A protein surface that combines nonpolar side chains, an exposed strand edge and scattered charges poses several chemical problems at once. A binder must cover the nonpolar atoms, replace the hydrogen bonds that the backbone would otherwise make with water, and accommodate the charges. Here the surface belongs to a LuxR family transcriptional regulator from Klebsiella, possibly a single domain of it, and its partner is an 87-residue minibinder. All structures and binding outcomes described here come from computational prediction, and none has been measured.

Target sequence: MLTERKLSPLILTGLEFIEKKLKDYPSGGKLFIYLPAIRLQTECYCHLTRLFNVVGVSPKAENMFLKKHLNLSDPINIIIKKLIYFRETHPYHDTRCEFCWFTSKIKPEERQLFYTLSISNNYRIAAGQLGISEKFFRRKVYSFTSRMNISNRRLFYWWISCLTRG

Starting binder sequence: MFEINAWKNDDKVIIFVRLDNNIIAVVVDVDEIDTLEEPFEFAILVVRIFGDDDDDEVEKYIREIKRVFSEARDELIRERDRDRDRD

Co-folded model of the target and the binder:
Amino acid sequence: MLTERKLSPLILTGLEFIEKKLKDYPSGGKLFIYLPAIRLQTECYCHLTRLFNVVGVSPKAENMFLKKHLNLSDPINIIIKKLIYFRETHPYHDTRCEFCWFTSKIKPEERQLFYTLSISNNYRIAAGQLGISEKFFRRKVYSFTSRMNISNRRLFYWWISCLTRG
Amino acid sequence: MFEINAWKNDDKVIIFVRLDNNIIAVVVDVDEIDTLEEPFEFAILVVRIFGDDDDDEVEKYIREIKRVFSEARDELIRERDRDRDRD
């Protein structure tokens, strides 16, 4: 039923526009997506990963959680090795995009905590709104980041903001 | 097979560079014009690596990439200037 959301007839997100234009191209190959900054990491792109072997491309390692990722700041021999490696990778996967996979690992009981934190951006305020102690809240956050092998707090805050914004 | 297409949608330009089964999709907004240099260089690298043994064809592809990226940059600059005039 609903396959696509549109903001207006003339304005599309970058990924929506990419998807629309890809309909004229044969599927099954590699799709190297260059989106400046964090854009690829803020929305679902499962519709692309079903049709293409998607590789994120960025100038910085800020997109390190993307499994298939090229950092253009790497030495050229590393970039070439990765390009050759990705050529040999199977083009179709029955897996969610990395954004959806990561968000699917949030337990139902954790979702309310992380949503409240993403809005308030403050542990004390979020814990107060939920009627729990700040210590209990922080323990739940550490439990999640440990379970997901996230060592970078900036990465964690980035991910929970995606739950509220897109 | 080599193919390059570009589109403008309001404040964005999208460039597809295709070489056989490889597609490079670039999306850049008016606020990000200077970032075009990086995917431009990447597209050239991909064409040199996967463009195989025909050096004359590869140089032709690179000229087309230069032309399209230059036009995309000019289009984003024009859109940025229109936004400033409206404000």

In the starting model, the binder's third strand pairs with the target strand that runs from K30 to Y34. The binder's first two strands lie against the target's F17, K21 and Y25, while its first helix reaches from the target's Y34 to L83 and R87. Each variant is made from, and compared with, the best design so far, called the parent sequence.

The F16Y mutation, in the binder's second strand, reduces predicted engagement of the target. The original phenylalanine rests against the target's I18, K21, L22 and Y25, whereas the tyrosine finds no stable contact. The binder also shifts, rearranging its hydrogen bonds along the target strand and drawing its I23 away from the target's Y25. The added hydroxyl is probably costly to bury among these largely nonpolar groups, and F16 is retained.

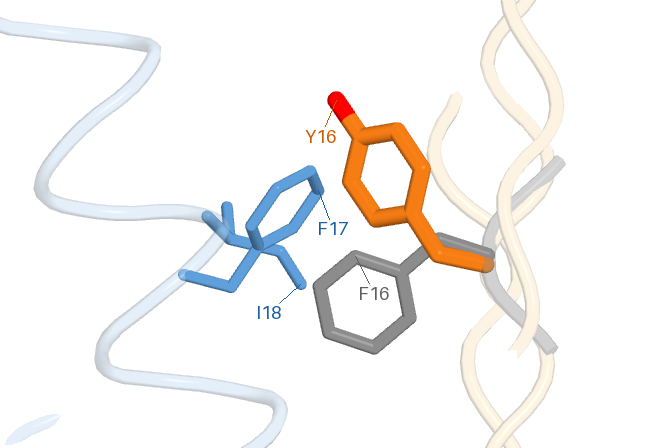
F16Y near target F17 and I18, with the earlier binder overlaid on the new pose, the old side chain in gray, the new one in orange and target residues in blue. These views use one predicted model apiece and draw its polar contacts as dashes; some don't hold up in repeat predictions, and the text doesn't count them.

Once E32S is introduced into the loop after the third strand, the binder is predicted to hold the target much as before. Serine keeps the glutamate's contact with the target's P36 but cannot form its salt bridge to the target's R39. The pose shifts, and the binder's D29 loses its bridge to R39 as well. These ion pairs seem to contribute little net stability, perhaps because water solvates the separated charges nearly as well. The parent sequence is unchanged.

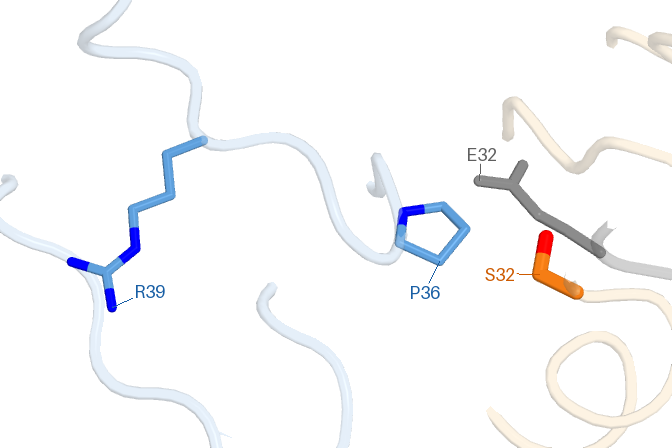
E32S beside target P36 and R39.

With F42V, in the first helix, interaction with the target is expected to be strongly disfavoured. F42 sits in a hydrophobic pocket lined by the target's F32, V57, L70, L72 and L83, and with valine in its place the binder can no longer be positioned reliably. Valine is also nonpolar, but it is probably too short to span the pocket, and its branched side chain is less suited to a helix.

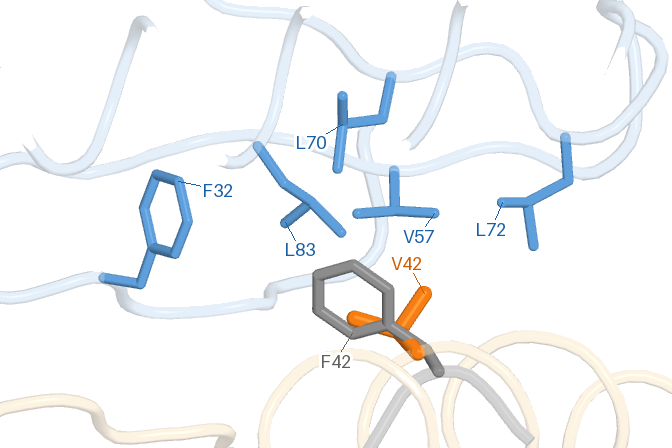
F42V among target F32, V57, L70, L72 and L83.

Of the parent sequence and the F42H variant, the better predicted binder is the parent, by a wide margin. Histidine keeps an aromatic ring at this position, yet the model again yields no dependable arrangement of the complex. The imidazole ring is smaller and much more polar than a phenyl ring, so the likely difficulty is burying its nitrogens among side chains that offer no hydrogen bonds.

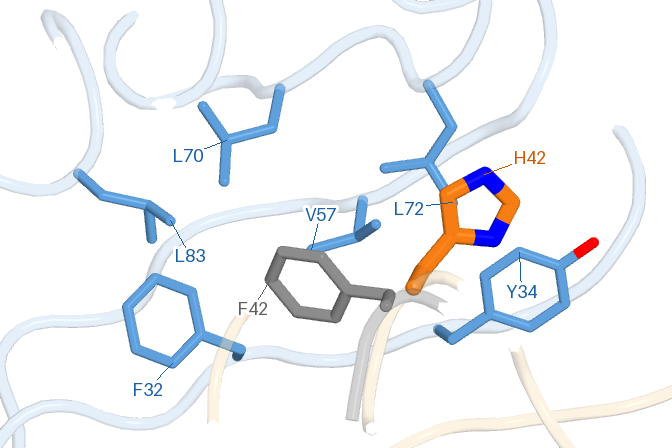
F42H overlaid on the earlier pose, with target F32, Y34, V57, L70, L72 and L83.

For the F42P variant, predicted affinity falls steeply. The bound position is once more uncertain, so no new contacts can be assigned. Proline removes the large aromatic group and, lacking a backbone amide hydrogen, may also disturb the helix. The simplest reading of all three substitutions is that the pocket needs a large hydrophobic occupant, and F42 stays.

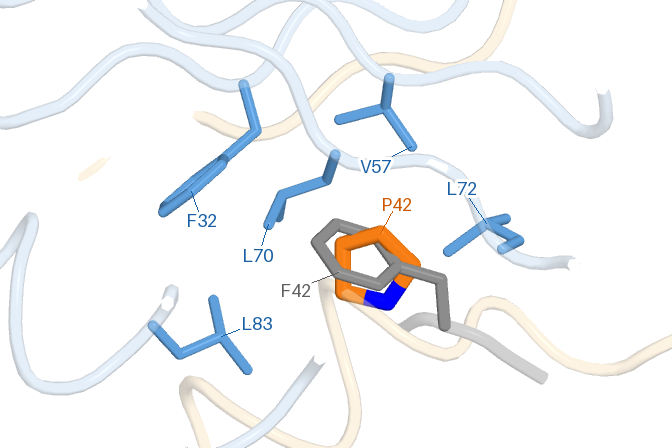
F42P overlaid on the earlier pose, with target F32, V57, L70, L72 and L83.

One helical turn further along, V46R greatly reduces modelled engagement of the target. Valine lies against the target's L83, which also lines the pocket around the binder's F42, while the arginine variant has no well-defined binding mode. A long, charged side chain presumably finds neither room nor enough water here, although this variant cannot separate size from charge. The mutation is discarded.

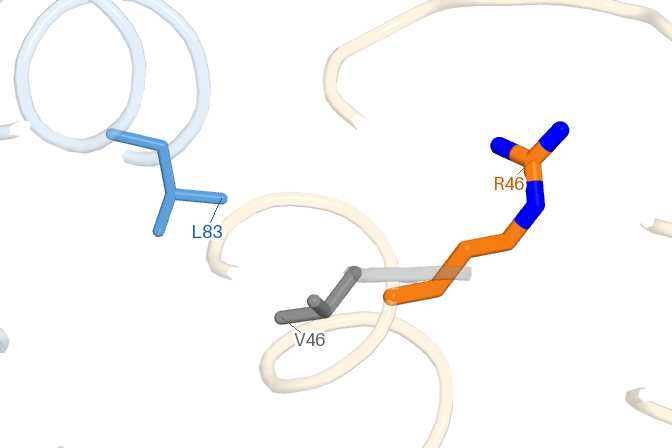
V46R overlaid on the earlier pose, next to target L83.

When the third strand carries V27F, the binder is expected to bind about as tightly as before. Phenylalanine meets the same target residues as valine, G14, I18 and L35, and preserves the backbone hydrogen bond to the target's Y34. Elsewhere, the binder's R18 loses contact with the target's P26. The site apparently accepts extra bulk without rewarding it, so valine remains.

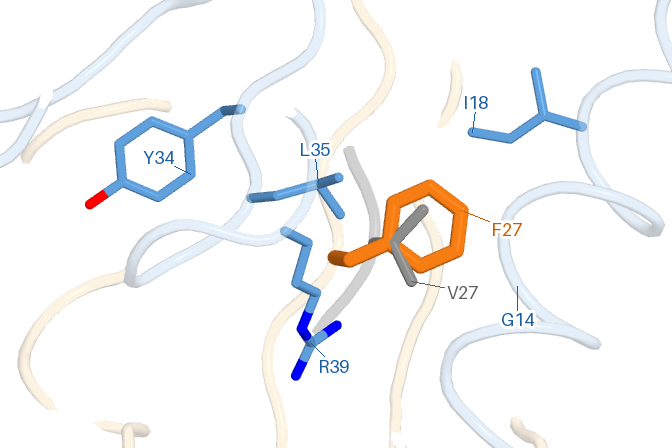
V27F with target G14, I18, Y34, L35 and R39.

Under the V27T mutation, the predicted interaction is essentially unaffected. Threonine resembles valine in shape but replaces a methyl group with a hydroxyl, and it only grazes the target's G14 and I18. The salt bridge between the binder's D29 and the target's R39 also disappears. Since both a larger and a more polar residue are tolerated, packing at position 27 seems a minor contribution. The parent sequence keeps V27.

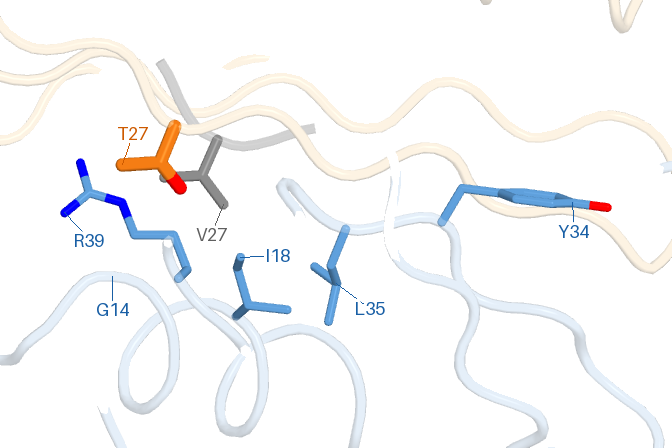
V27T with target G14, I18, Y34, L35 and R39.

Between the parent sequence and F50Y, at the end of the first helix, the better predicted binder is the variant. Tyrosine keeps the phenylalanine's contacts with the target's L83 and R87 and extends to its K30 and F32. The new side chain also hydrogen bonds to the target backbone at L83 and R87, while the target's R87 bonds to the binder backbone at I49 and Y50. The binder's I49 now touches the target's L83 too. The same added hydroxyl is unfavourable at position 16, and the likely difference is that here it finds polar partners while the ring stays packed. F50Y enters the parent sequence.

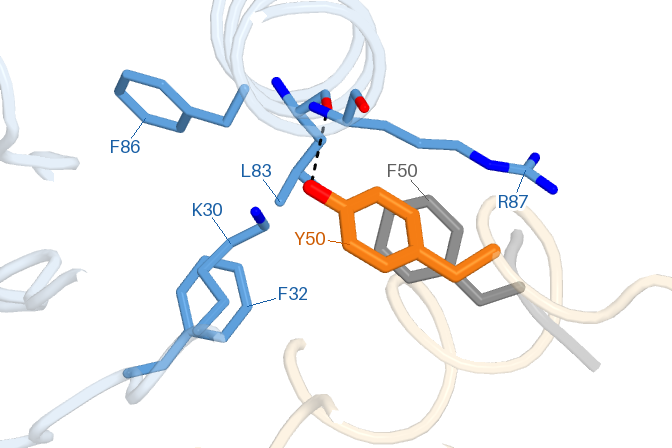
F50Y with target K30, F32, L83, F86 and R87.

For P39G, early in the first helix, computed affinity stays level with that of the new parent sequence. Proline leans on the target's Y34, which glycine hardly reaches. The binder's A25 also loses the target's I18, but its E3 gains packing against the target's Y25, and its T35 backbone gains a hydrogen bond to the target's Y34. These changes may offset one another, and P39G is not carried forward.

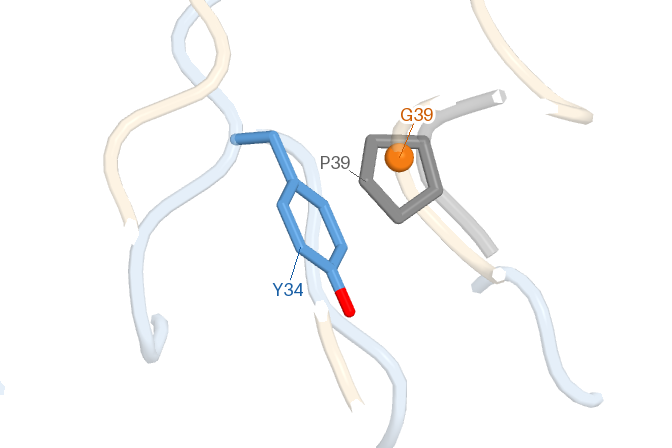
P39G beside target Y34.

The charge reversal K12E, in the second strand, improves predicted engagement of the target. Lysine lies against the target's F17, whereas glutamate forms a salt bridge with the target's R39 and a hydrogen bond to the backbone of its G14. The binder's K8, N9 and V28 gain contacts with the target's L7, L10 and Y34, respectively, while N9 leaves the target's F17 and the binder's L45 leaves the target's I76. A carboxylate plausibly suits a site offering both an arginine and a backbone amide, though the wider adjustments may contribute. K12E joins F50Y in the parent sequence.

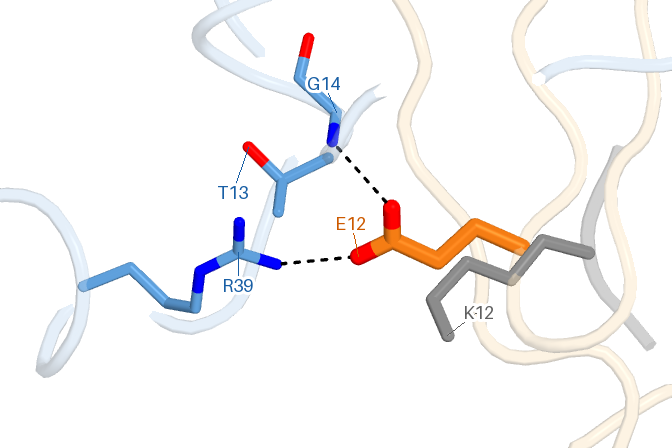
K12E with target T13, G14 and R39, the earlier binder overlaid on the new pose.

Once T35Q is placed at the start of the first helix, the modelled binding is much the same. Threonine and glutamine alike make only glancing contact with the target's Y34. Exchanging neutral polar residues at the rim of the interface appears to offer nothing new, and T35 is kept.

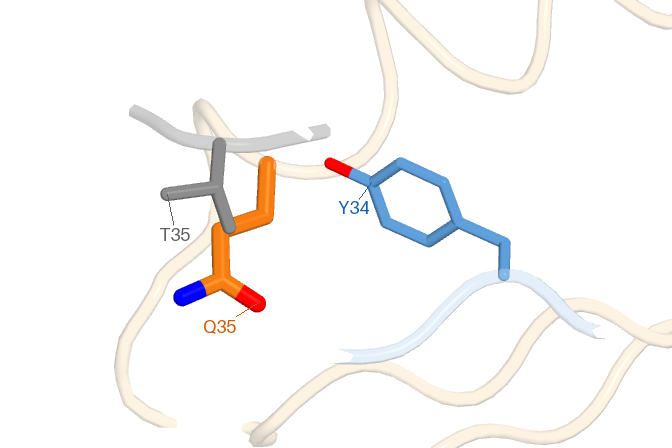
T35Q beside target Y34.

With E38K, also in the first helix, interaction with the target is predicted to be disfavoured. In the parent sequence the glutamate rests on the target's P59, and lysine keeps that contact while adding the target's L72. The contacts therefore do not explain the loss. A less favourable distribution of charge is one possibility, and E38 is retained.

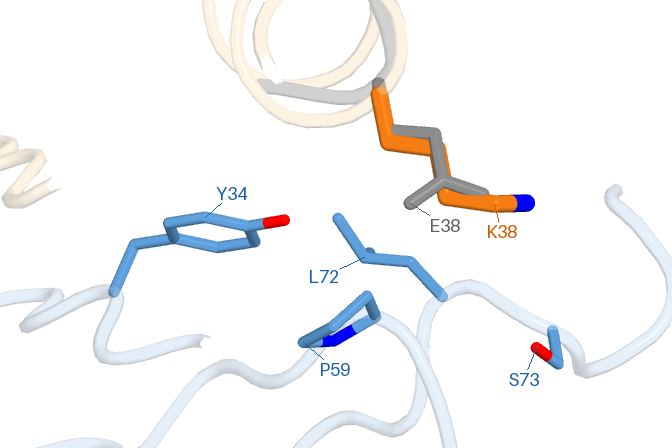
E38K with target Y34, P59, L72 and S73.

Of the parent sequence and N21K, in the loop before the third strand, neither is clearly the better predicted binder. Asparagine skims the target's P26, G29 and K30, and lysine does the same while also brushing the target's S27. Both side chains probably remain mostly in water, and the variant is set aside.

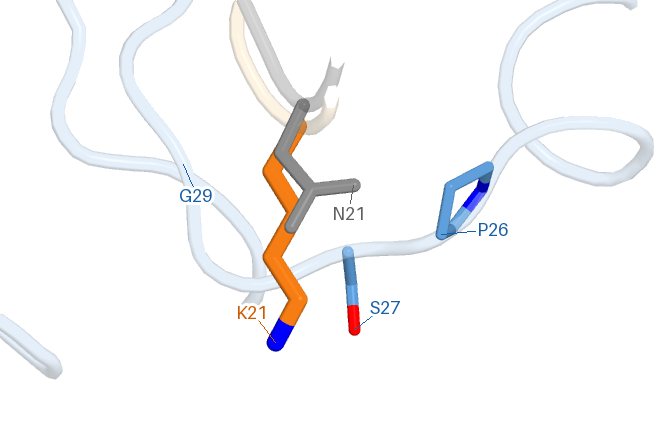
N21K near target P26, S27 and G29.

For I24V, in the third strand, predicted affinity holds steady. Both residues pack against the target's F32, and both have the beta-branched shape that suits a strand. The extra carbon of isoleucine seems dispensable, but removing it brings no advantage, so I24 stays.

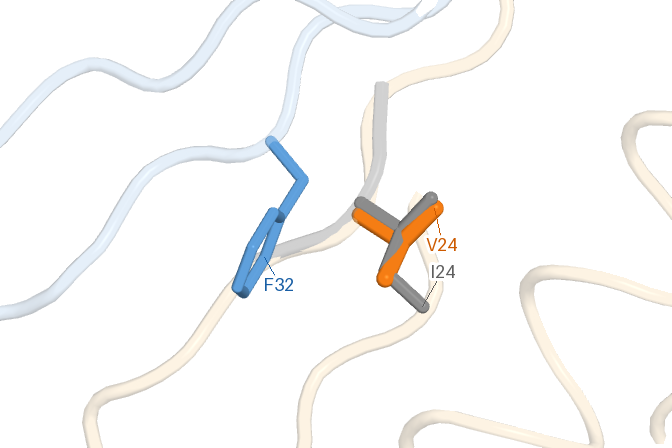
I24V beside target F32.

The L45K mutation, in the first helix, lowers computed engagement of the target. In the current parent sequence, leucine fits against the target's I80 and L83, but lysine gives up both and touches the target's I76 instead. The likely cost is lost hydrophobic packing, together with a charge placed beside an aliphatic surface. Leucine is retained.

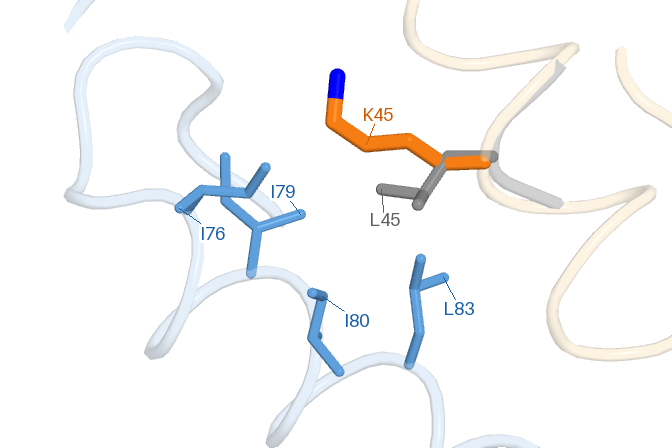
L45K with target I76, I79, I80 and L83.

When the second strand carries I14L, the binder is predicted to bind as before. Leucine keeps the contact with the target's F17 and adds its I18 and K21, while the binder's W7 and N9 gain the target's Y25 and F17, respectively. However, the binder's K8 and N9 lose their packing against the target's L7 and L10, and its E12 loses the bridge to the target's R39. The gains appear to be cancelled by the losses, and the mutation is not kept.

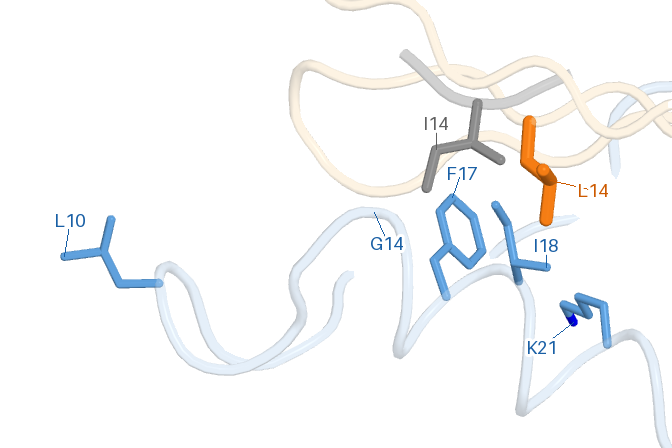
I14L with target L10, G14, F17, I18 and K21.

Under N22D, at the start of the third strand, the interaction is expected to be largely unaffected. Asparagine scarcely meets the target's K30, whereas aspartate packs against it, forms a salt bridge with it and hydrogen bonds to its backbone. The cost of stripping water from the charges may consume what these contacts provide, and the parent sequence stands.

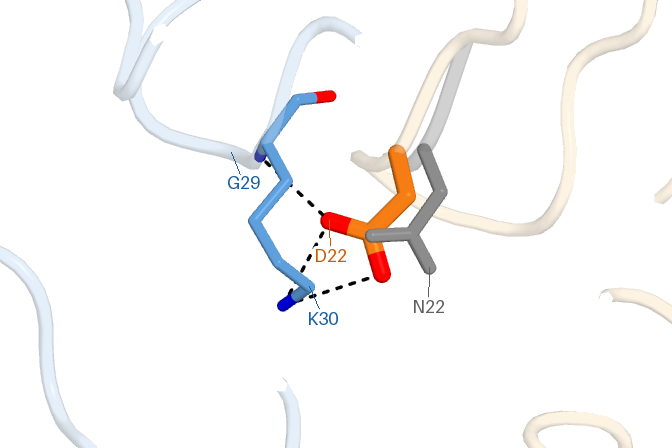
N22D beside target G29 and K30.

The best design overall is therefore K12E/F50Y. It is predicted to bind far better than the starting design, and its interface is modelled with confidence.

Final binder sequence: MFEINAWKNDDEVIIFVRLDNNIIAVVVDVDEIDTLEEPFEFAILVVRIYGDDDDDEVEKYIREIKRVFSEARDELIRERDRDRDRD

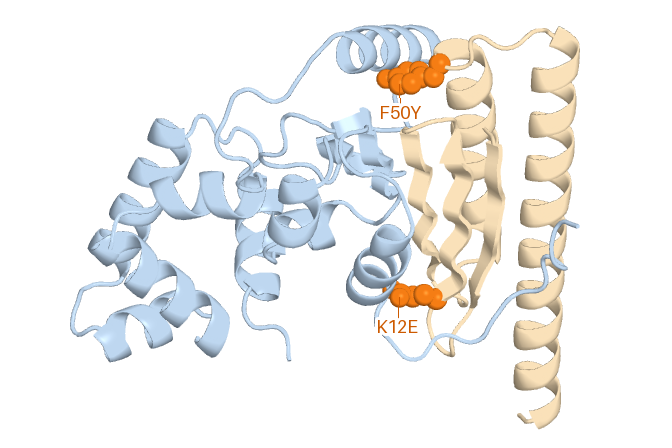
The final complex, with the target in pale blue, the binder in pale orange and the side chains changed by K12E/F50Y as orange spheres.

For this target, the predictions favour a binder that pairs its third strand with the target's K30 to Y34 and covers the nonpolar surface on either side. On one side, binder position 16 is better served by phenylalanine than by tyrosine against the target's I18, K21, L22 and Y25. On the other, position 42 calls for a large hydrophobic ring, supported by aliphatic residues at positions 45 and 46 near the target's L83. Polar groups are favoured where they meet both side chains and backbone of the target, as the binder's Y50 does around the target's L83 and R87, and its E12 does at the target's R39 and G14. Such contacts are no guarantee, since aspartate at position 22 makes them without a predicted gain.

The changes to avoid, according to the predictions, are a smaller, polar or helix-breaking residue at binder position 42, an added hydroxyl at 16, and positively charged residues at 38, 45 or 46 along the first helix. Positions 14, 21, 22, 24, 27, 32, 35 and 39 tolerate the mutations tried, which suggests that they leave the most freedom for further design.